Engineer: Here are the two sequences we start from. The target is a DUF1874 domain-containing protein from Bacillota, and the binder is an antibody Fv, written as its heavy chain (HC) and then its light chain (LC).
Target: MSEGGKLPIALFNGTVATSNGTYHVEDITVEEAKQLIEKYGFLSAIGHEAVAEVMSYLFGVEIEMNRIQFQHQVGQKAIALKLTERPPEGSVLCREEMDKIGYSLKIMTRID
Starting design: VH: QVQLQQSGAELMKPGASVKISCKATGYKFDFYIIAWVKQRPGHGLEWIGEIMLNKQTTNYNEKFKGKATFTADTSSNTAYMQLSSLTSEDSAVYYCARWAQFQFYFDYWGQGTTLTVSS VL: DIQMTQTTSSLSASLGDRVTISCRASQDIGFPVNWYQQKPDGTVKLLIYYADFLKSGVPSRFSGSGSGTDYSLTISNLEQEDIATYFCQQGSEDSSTFGGGTKLEIK

This is the structural model for those sequences.
Amino acid sequence: MSEGGKLPIALFNGTVATSNGTYHVEDITVEEAKQLIEKYGFLSAIGHEAVAEVMSYLFGVEIEMNRIQFQHQVGQKAIALKLTERPPEGSVLCREEMDKIGYSLKIMTRID
Amino acid sequence: QVQLQQSGAELMKPGASVKISCKATGYKFDFYIIAWVKQRPGHGLEWIGEIMLNKQTTNYNEKFKGKATFTADTSSNTAYMQLSSLTSEDSAVYYCARWAQFQFYFDYWGQGTTLTVSS
Amino acid sequence: DIQMTQTTSSLSASLGDRVTISCRASQDIGFPVNWYQQKPDGTVKLLIYYADFLKSGVPSRFSGSGSGTDYSLTISNLEQEDIATYFCQQGSEDSSTFGGGTKLEIK
Repeated sequence: MSEGGKLPIALFNGTVATSNGTYHVEDITVEEAKQLIEKYGFLSAIGHEAVAEVMSYLFGVEIEMNRIQFQHQVGQKAIALKLTERPPEGSVLCREEMDKIGYSLKIMTRID
Repeated sequence: QVQLQQSGAELMKPGASVKISCKATGYKFDFYIIAWVKQRPGHGLEWIGEIMLNKQTTNYNEKFKGKATFTADTSSNTAYMQLSSLTSEDSAVYYCARWAQFQFYFDYWGQGTTLTVSS
Repeated sequence: DIQMTQTTSSLSASLGDRVTISCRASQDIGFPVNWYQQKPDGTVKLLIYYADFLKSGVPSRFSGSGSGTDYSLTISNLEQEDIATYFCQQGSEDSSTFGGGTKLEIK
């Protein structure tokens, strides 16, 4: 396990523990998140289209909704985005509109 | 529905050049990467390289530098691969496939284009 | 360079069998392996990504496992439509490498 090292970064809509265990959770900047997905790659586990759209704009890469049964692995990092408001249906969102929506961005690492 | 439609089979003479197309539908073309893959009879799949469409940047397998050239036309949602100075070693089926940057797998593939180079 | 080895180039099995196809990376670069199916007509589809995630729409009789340098694809309850060549693949920031393929035939 330790020799592999590069589990993909899981992308979530909300800070949710999917496995029993101990987790370290902290705020993360967009720039830090981008560096992590560049280093490790990503796995979308986002179940809501709006969150996937916001993440895509924030990170500058295409991230699609992917409804999977994700089991958080020991040592795996997950980046969770939680929107405070859902964007209007059918709207075309520019970066200024994305900034107004409000969100939190956290990294979640499973310790054990 | 995501689809990658490739141009038809080609019969070429040694020394010629050929351009193979890959037309994308069903997704935002500019936000994905198109990779090109070669398969010769009796050989496996070889990654040739890729083009990131929104920046028109390319990354080539060293083995294919000077052989393959990638371009794209965003107005027609089409990626192209040109193969130059053809030899019999270039006879193969060529695939296009897409992936998102930092998503390290090919989620959709074109149907393949057969190239035959004969004297 | 990374080399991906599928030591079994051809495999015959009966309908209903459980079949396991192996793949080994020459070194562990930290990225899990993906699996693709190429039908006899040349059609290629993703089956398994990141070692053990099933692509949407792929039958549940397909599964993947492995880590580090050793990976496998398992087909349970083999069906006629599973006649194909199976390729493993490992991507990295700079390149992508495929195994040589394992052709599956049904007796």
Where on the target does this Fv sit?

Analyst: On a site built from three stretches: K6 to P8 in a loop, I37 to S44 running from a helix into a strand, and the loop residues V61 to Q73. HC faces the acidic pair E62 and E64, with HC F102 reaching I37, E38, F42 and V61. LC covers K6, P8, L43, N66, I68 and F70. Binder numbering simply counts along each chain. Both the structures and the outcomes are computed from modelled complexes of target and binder; nothing here is measured.

Engineer: The first mutation is LC F31A, in CDR-L1. What does F31 do?

Analyst: It packs against target K6 and Y40. F31A is predicted to be deleterious, so the starting design stays the running best. A31 has no steady contact with the target, and LC F53 also loses its packing on F70. Probably the small alanine leaves too little nonpolar surface here.

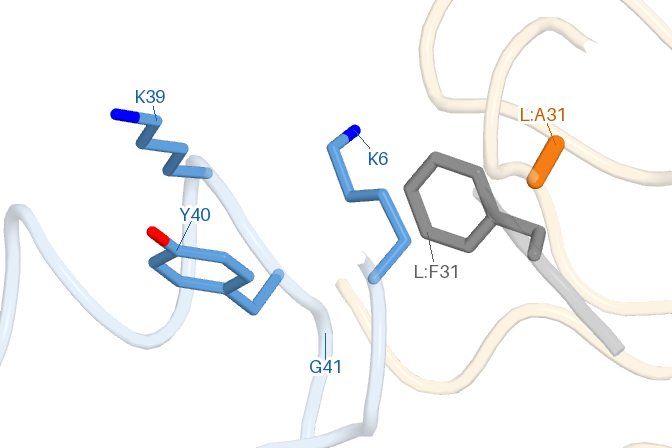
LC F31A near target K6, K39, Y40 and G41, with the old side chain gray, the new one orange and the target's residues blue. Throughout, dashed lines are the polar contacts of just the one model drawn; a bond that most other predictions lack is treated as absent in the text.

Engineer: Next is HC F31L, in CDR-H1, where F31 packs on E62. Does it need the ring?

Analyst: Apparently not: the mutation is predicted to be neutral, and it isn't carried forward. L31 still packs on E62, which suggests that a nonpolar side chain can do this job without being aromatic.

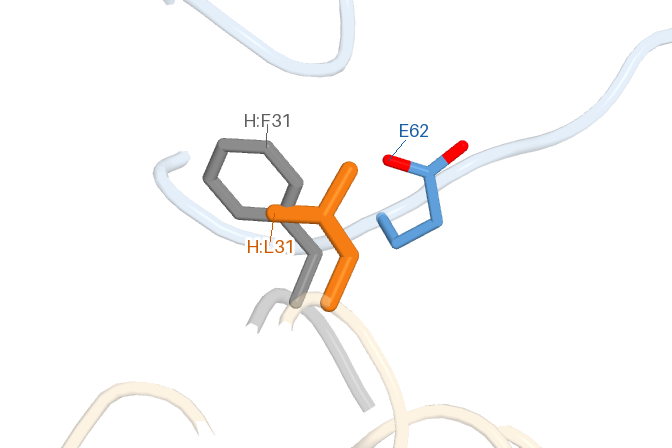
HC F31L beside target E62.

Engineer: Now two in CDR-H3 together, HC Q101Y + Q103M. Q101 packs on V61 and Q103 on F42.

Analyst: This design is predicted to bind much more weakly, and the running best is unchanged. The model doesn't settle on a reliable pose, so there are no new contacts to interpret. Nor can the loss be assigned to either mutation.

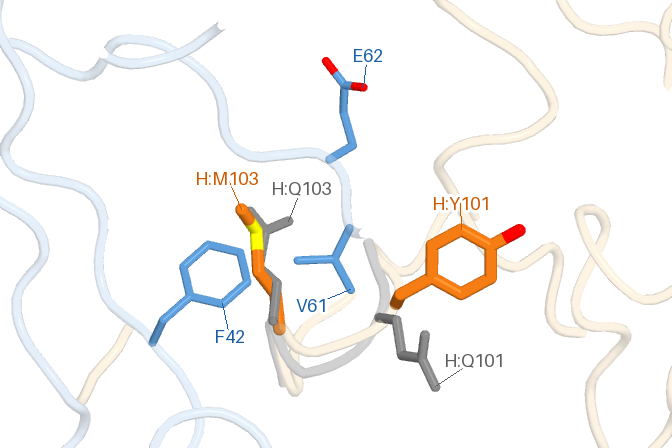
HC Q101Y + Q103M laid onto the earlier design's pose, near target F42, V61 and E62.

Engineer: Back to LC F31, still packed on K6 and Y40. What about F31E, which puts an acid near a lysine?

Analyst: The modelled interaction gets much weaker, and the mutation is dropped. Again the pose is unreliable. A possible reading is that opposite charge near K6 doesn't make up for the lost nonpolar aromatic surface.

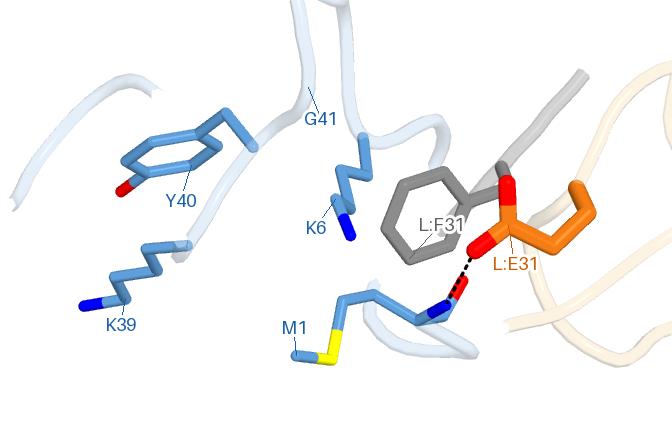
LC F31E near target M1, K6, K39, Y40 and G41.

Engineer: LC F53Y, in CDR-L2, then. F53 packs on L43, I68 and F70.

Analyst: F53Y is predicted to be beneficial, and it joins the running best. Y53 packs on the same three residues, so the listed contacts don't explain the gain. All they show is that the added hydroxyl costs none of that packing.

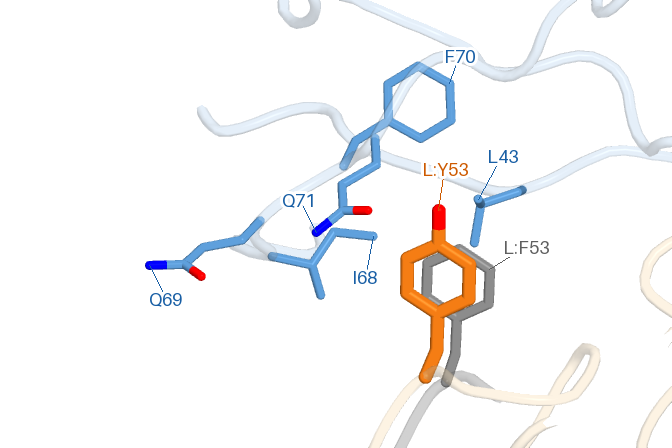
LC F53Y near target L43, I68, Q69, F70 and Q71.

Engineer: With Y53 in place, the next design is HC F31R + LC Y50L. HC F31 packs on E62. LC Y50 packs on P8, F42 and L43, and its side chain hydrogen-bonds to the backbone of F42.

Analyst: Together they are predicted to be deleterious, so neither is kept. R31 does form a salt bridge with E62, while L50 keeps P8 and L43 but loses F42 and the hydrogen bond. HC Q103 also comes off F42. Leucine can't replace tyrosine's polar group, which may matter, but the pair doesn't show which mutation does the harm.

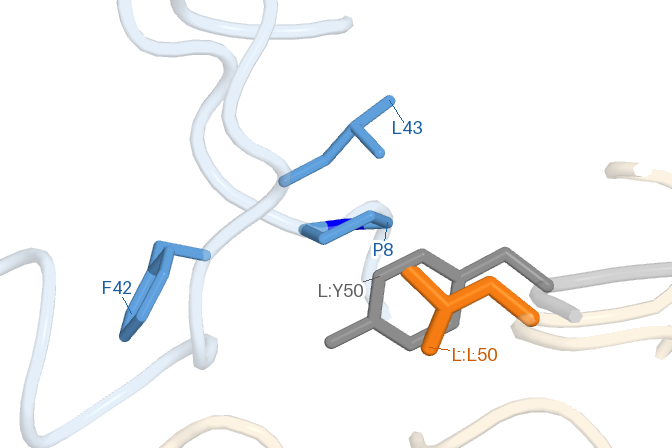
LC Y50L near target P8, F42 and L43.

Engineer: LC Y49R is next. Y49 is a framework residue that packs on L43 and hydrogen-bonds to N66.

Analyst: Y49R is predicted to bind more weakly and isn't carried forward. R49 only grazes L43 and N66, and LC D28 loses a hydrogen bond to the backbone of G5. A charged side chain is probably a poor partner for L43.

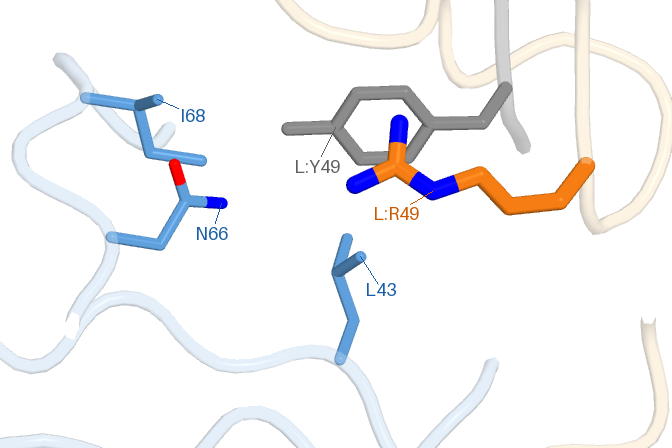
LC Y49R near target L43, N66 and I68.

Engineer: Same position, smaller ring: LC Y49H.

Analyst: That is deleterious too, by prediction, and Y49 stays. H49 keeps the hydrogen bond to N66 but no longer packs on L43. The polar contact alone doesn't seem to be enough.

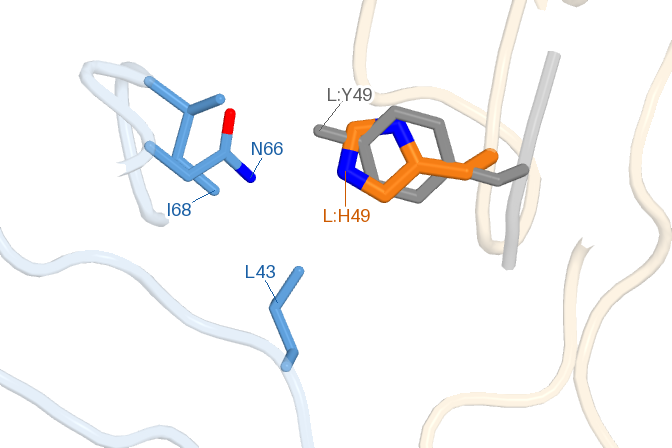
LC Y49H near target L43, N66 and I68.

Engineer: LC P32Y, in CDR-L1. P32 only brushes K6.

Analyst: Here the modelled interaction gets stronger, and Y32 is carried forward alongside Y53. Y32 packs on K6, L7 and P8, and its side chain hydrogen-bonds to the backbone of L7 and Y40. Around it, LC F31 trades its packing on K6 and Y40 for L7 and a backbone-to-backbone hydrogen bond with K6. HC F104 gains Y40, while D28 loses its bond to G5. The likely benefit is a large aromatic with a polar group where proline offered little.

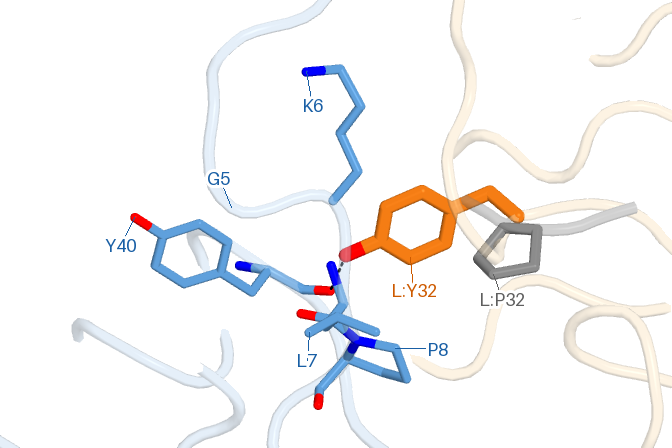
LC P32Y near target G5, K6, L7, P8 and Y40.

Engineer: HC F102P, in CDR-H3. F102 packs on I37, E38, F42 and V61, and its backbone pairs with that of F42.

Analyst: F102P is predicted to be strongly deleterious and is rejected. No dependable pose emerges. Proline lacks the backbone NH of other residues and has a much smaller side chain, so either the pairing or the packing could suffer.

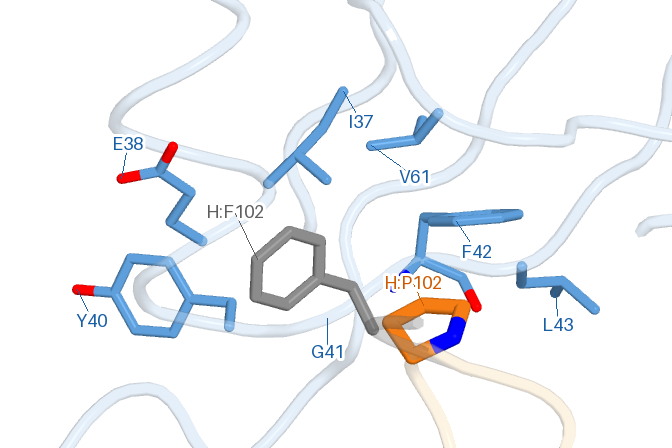
HC F102P laid onto the earlier design's pose, near target I37, E38, Y40, G41, F42, L43 and V61.

Engineer: HC Y32T, in CDR-H1. Y32 packs on E62 and hydrogen-bonds to E64.

Analyst: A large loss is predicted, and the running best keeps Y32. T32 makes no steady contact. HC R98 moves its salt bridge from E64 to E62, and HC F29 picks up V61 and E62, but these gains don't compensate. Threonine is probably too small to replace the tyrosine.

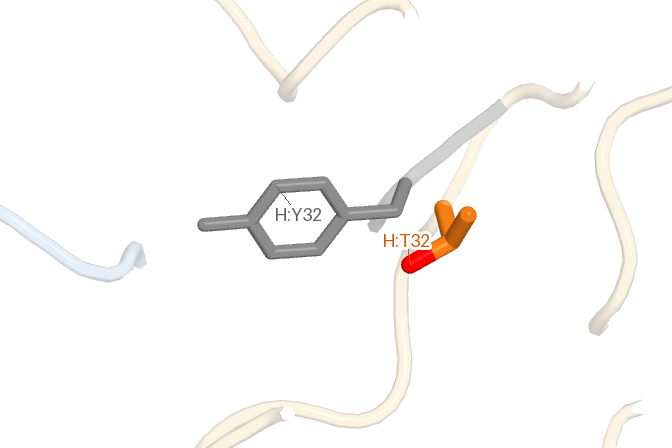
HC Y32T with the old binder laid onto the new pose; no target residue is close enough to be drawn.

Engineer: HC F31K. In the running best, F31 packs on V61 and E62.

Analyst: Lysine is predicted to bind far more weakly, so F31 remains. Without a trustworthy pose, the contacts can't say why. Still, a positive charge near E62 is evidently not sufficient in the model.

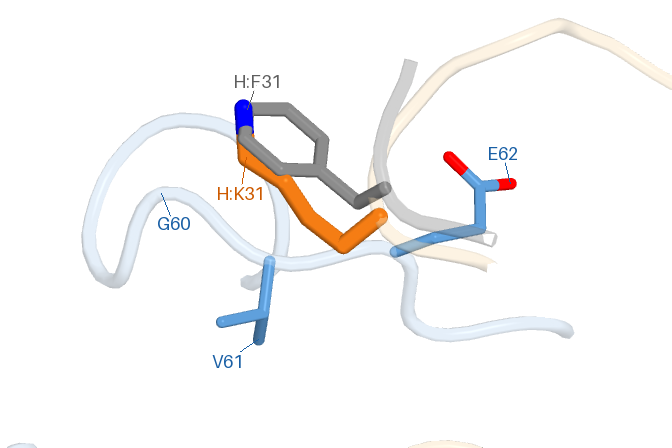
HC F31K laid onto the earlier design's pose, near target G60, V61 and E62.

Engineer: Now HC F104Y + LC E93K. HC F104 packs on Y40 and G41; LC E93, in CDR-L3, just grazes E38.

Analyst: The pair is predicted to be beneficial, and both mutations enter the running best. Y104 packs on G41 but gives up Y40, and K93 still only grazes E38. Replacing an acid near E38 with a base may ease repulsion, though the two mutations were never separated.

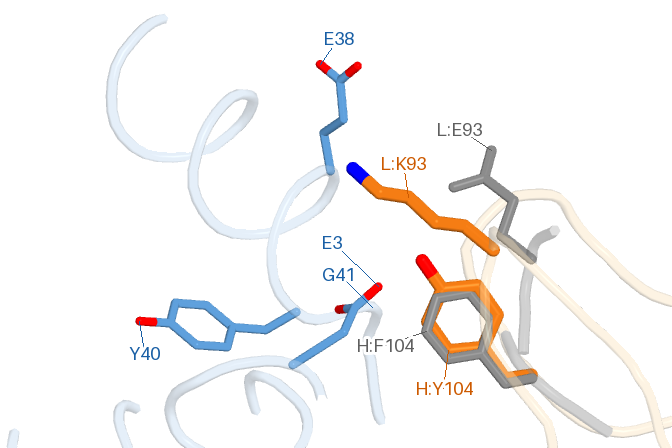
HC F104Y + LC E93K near target E3, E38, Y40 and G41.

Engineer: HC Q101V, at a residue that now makes only light contact with F42 and V61.

Analyst: It is predicted to be deleterious, and Q101 is kept. V101 actually packs on V61, so the contacts don't account for the loss.

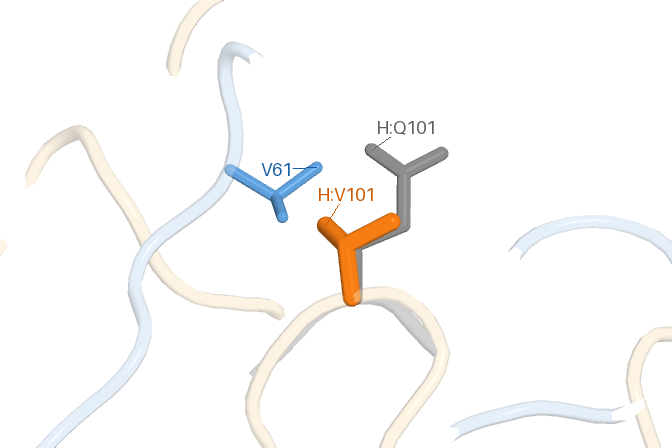
HC Q101V near target V61.

Engineer: LC F31M. F31 now packs on L7 and Q73, with its backbone hydrogen-bonded to K6.

Analyst: No real change is predicted, and F31 stays. M31 keeps the backbone bond and L7, swapping Q73 for P8. Another sizeable nonpolar side chain seems to serve here.

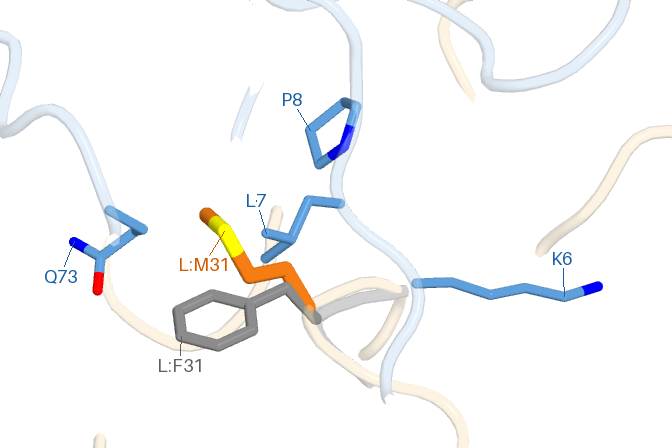
LC F31M near target K6, L7, P8 and Q73.

Engineer: HC R98Y, in CDR-H3, where R98 forms a salt bridge with E64.

Analyst: The modelled interaction gets much weaker, so R98 is retained. Y98 only skims E62, and HC Y32 loses both E62 and E64. HC Q101 gains V61 and HC Y104 a hydrogen bond to the backbone of E38, without rescuing the design. The likely cause is the loss of a positive charge facing acids.

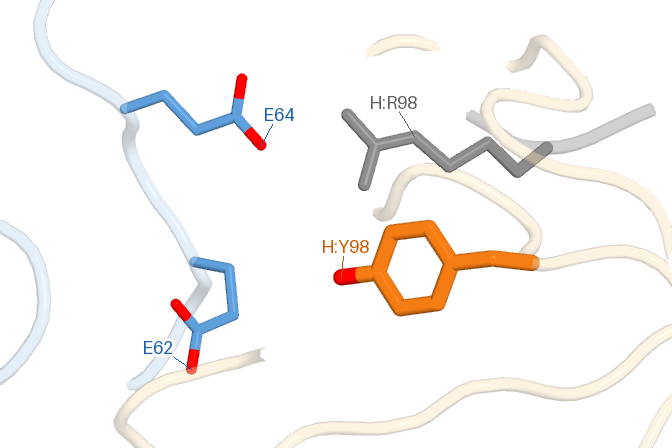
HC R98Y near target E62 and E64.

Engineer: LC F31Y, at the same L7, Q73 and K6 contacts.

Analyst: Neutral by prediction, and not carried forward. Y31 keeps every contact and adds a hydrogen bond to Q73, which appears to bring no net benefit.

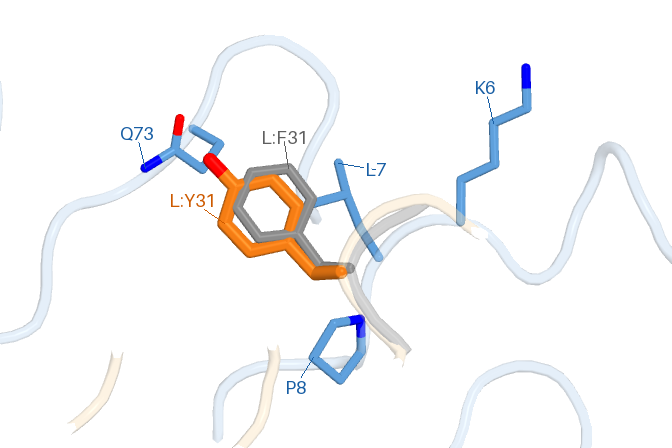
LC F31Y near target K6, L7, P8 and Q73.

Engineer: HC Q101V + F102L. Q101 lightly touches F42 and V61; F102 still has its four packing partners and its backbone pairing with F42.

Analyst: This design is predicted to be strongly deleterious, and neither mutation is kept. The pose shifts: V101 loses steady contact, L102 just grazes V61, and HC F31, Y32 and R98 lose E62 or E64. The drop is larger than for Q101V alone, so F102L probably contributes, perhaps because leucine is smaller and not aromatic.

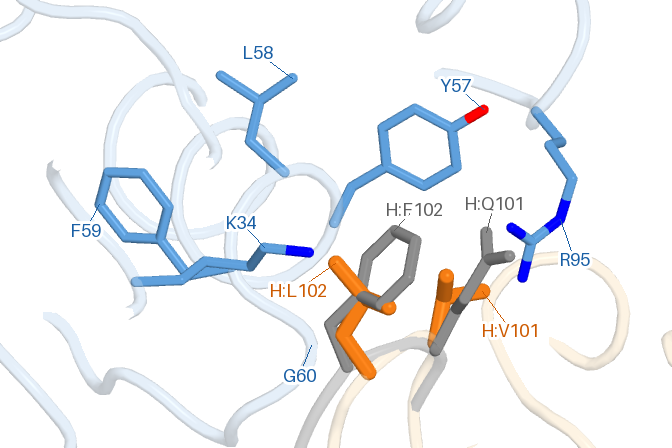
HC Q101V + F102L with the old binder laid onto the new pose, near target K34, Y57, L58, F59, G60 and R95.

Engineer: So which design finishes as the best?

Analyst: The one carrying LC F53Y, LC P32Y, HC F104Y and LC E93K. It is predicted to bind far more tightly than the start.
Final design: VH: QVQLQQSGAELMKPGASVKISCKATGYKFDFYIIAWVKQRPGHGLEWIGEIMLNKQTTNYNEKFKGKATFTADTSSNTAYMQLSSLTSEDSAVYYCARWAQFQYYFDYWGQGTTLTVSS VL: DIQMTQTTSSLSASLGDRVTISCRASQDIGFYVNWYQQKPDGTVKLLIYYADYLKSGVPSRFSGSGSGTDYSLTISNLEQEDIATYFCQQGSKDSSTFGGGTKLEIK

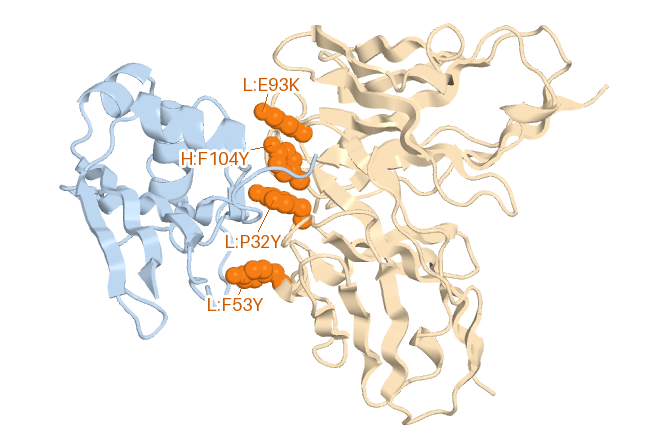
The whole final complex, with the target pale blue, the binder pale orange and the side chains that differ from the start as orange spheres.

Engineer: What does this target want from a binder?

Analyst: The predictions favor keeping HC F102 as a large aromatic between I37, E38, F42 and V61; proline fails there, and leucine does so alongside Q101V. Facing E62 and E64, they favor R98 for its positive charge and Y32 for its size and hydrogen bond. At HC 31, phenylalanine or leucine suits; lysine does badly, and arginine was tried only together with LC Y50L. HC Q101 is best left alone, for reasons the contacts don't reveal.

On LC, tyrosine suits 32, against K6, L7 and P8, and 53, against L43 and I68. Y49 should keep both its packing on L43 and its bond to N66. Y50 looks worth keeping, with less certainty. Position 31 accepts phenylalanine, methionine or tyrosine, but not alanine or glutamate. Avoid small replacements at the main contacts, and don't expect opposite charge alone to replace lost packing. An acid near E38 may also be unhelpful, though E93K was only tested together with F104Y.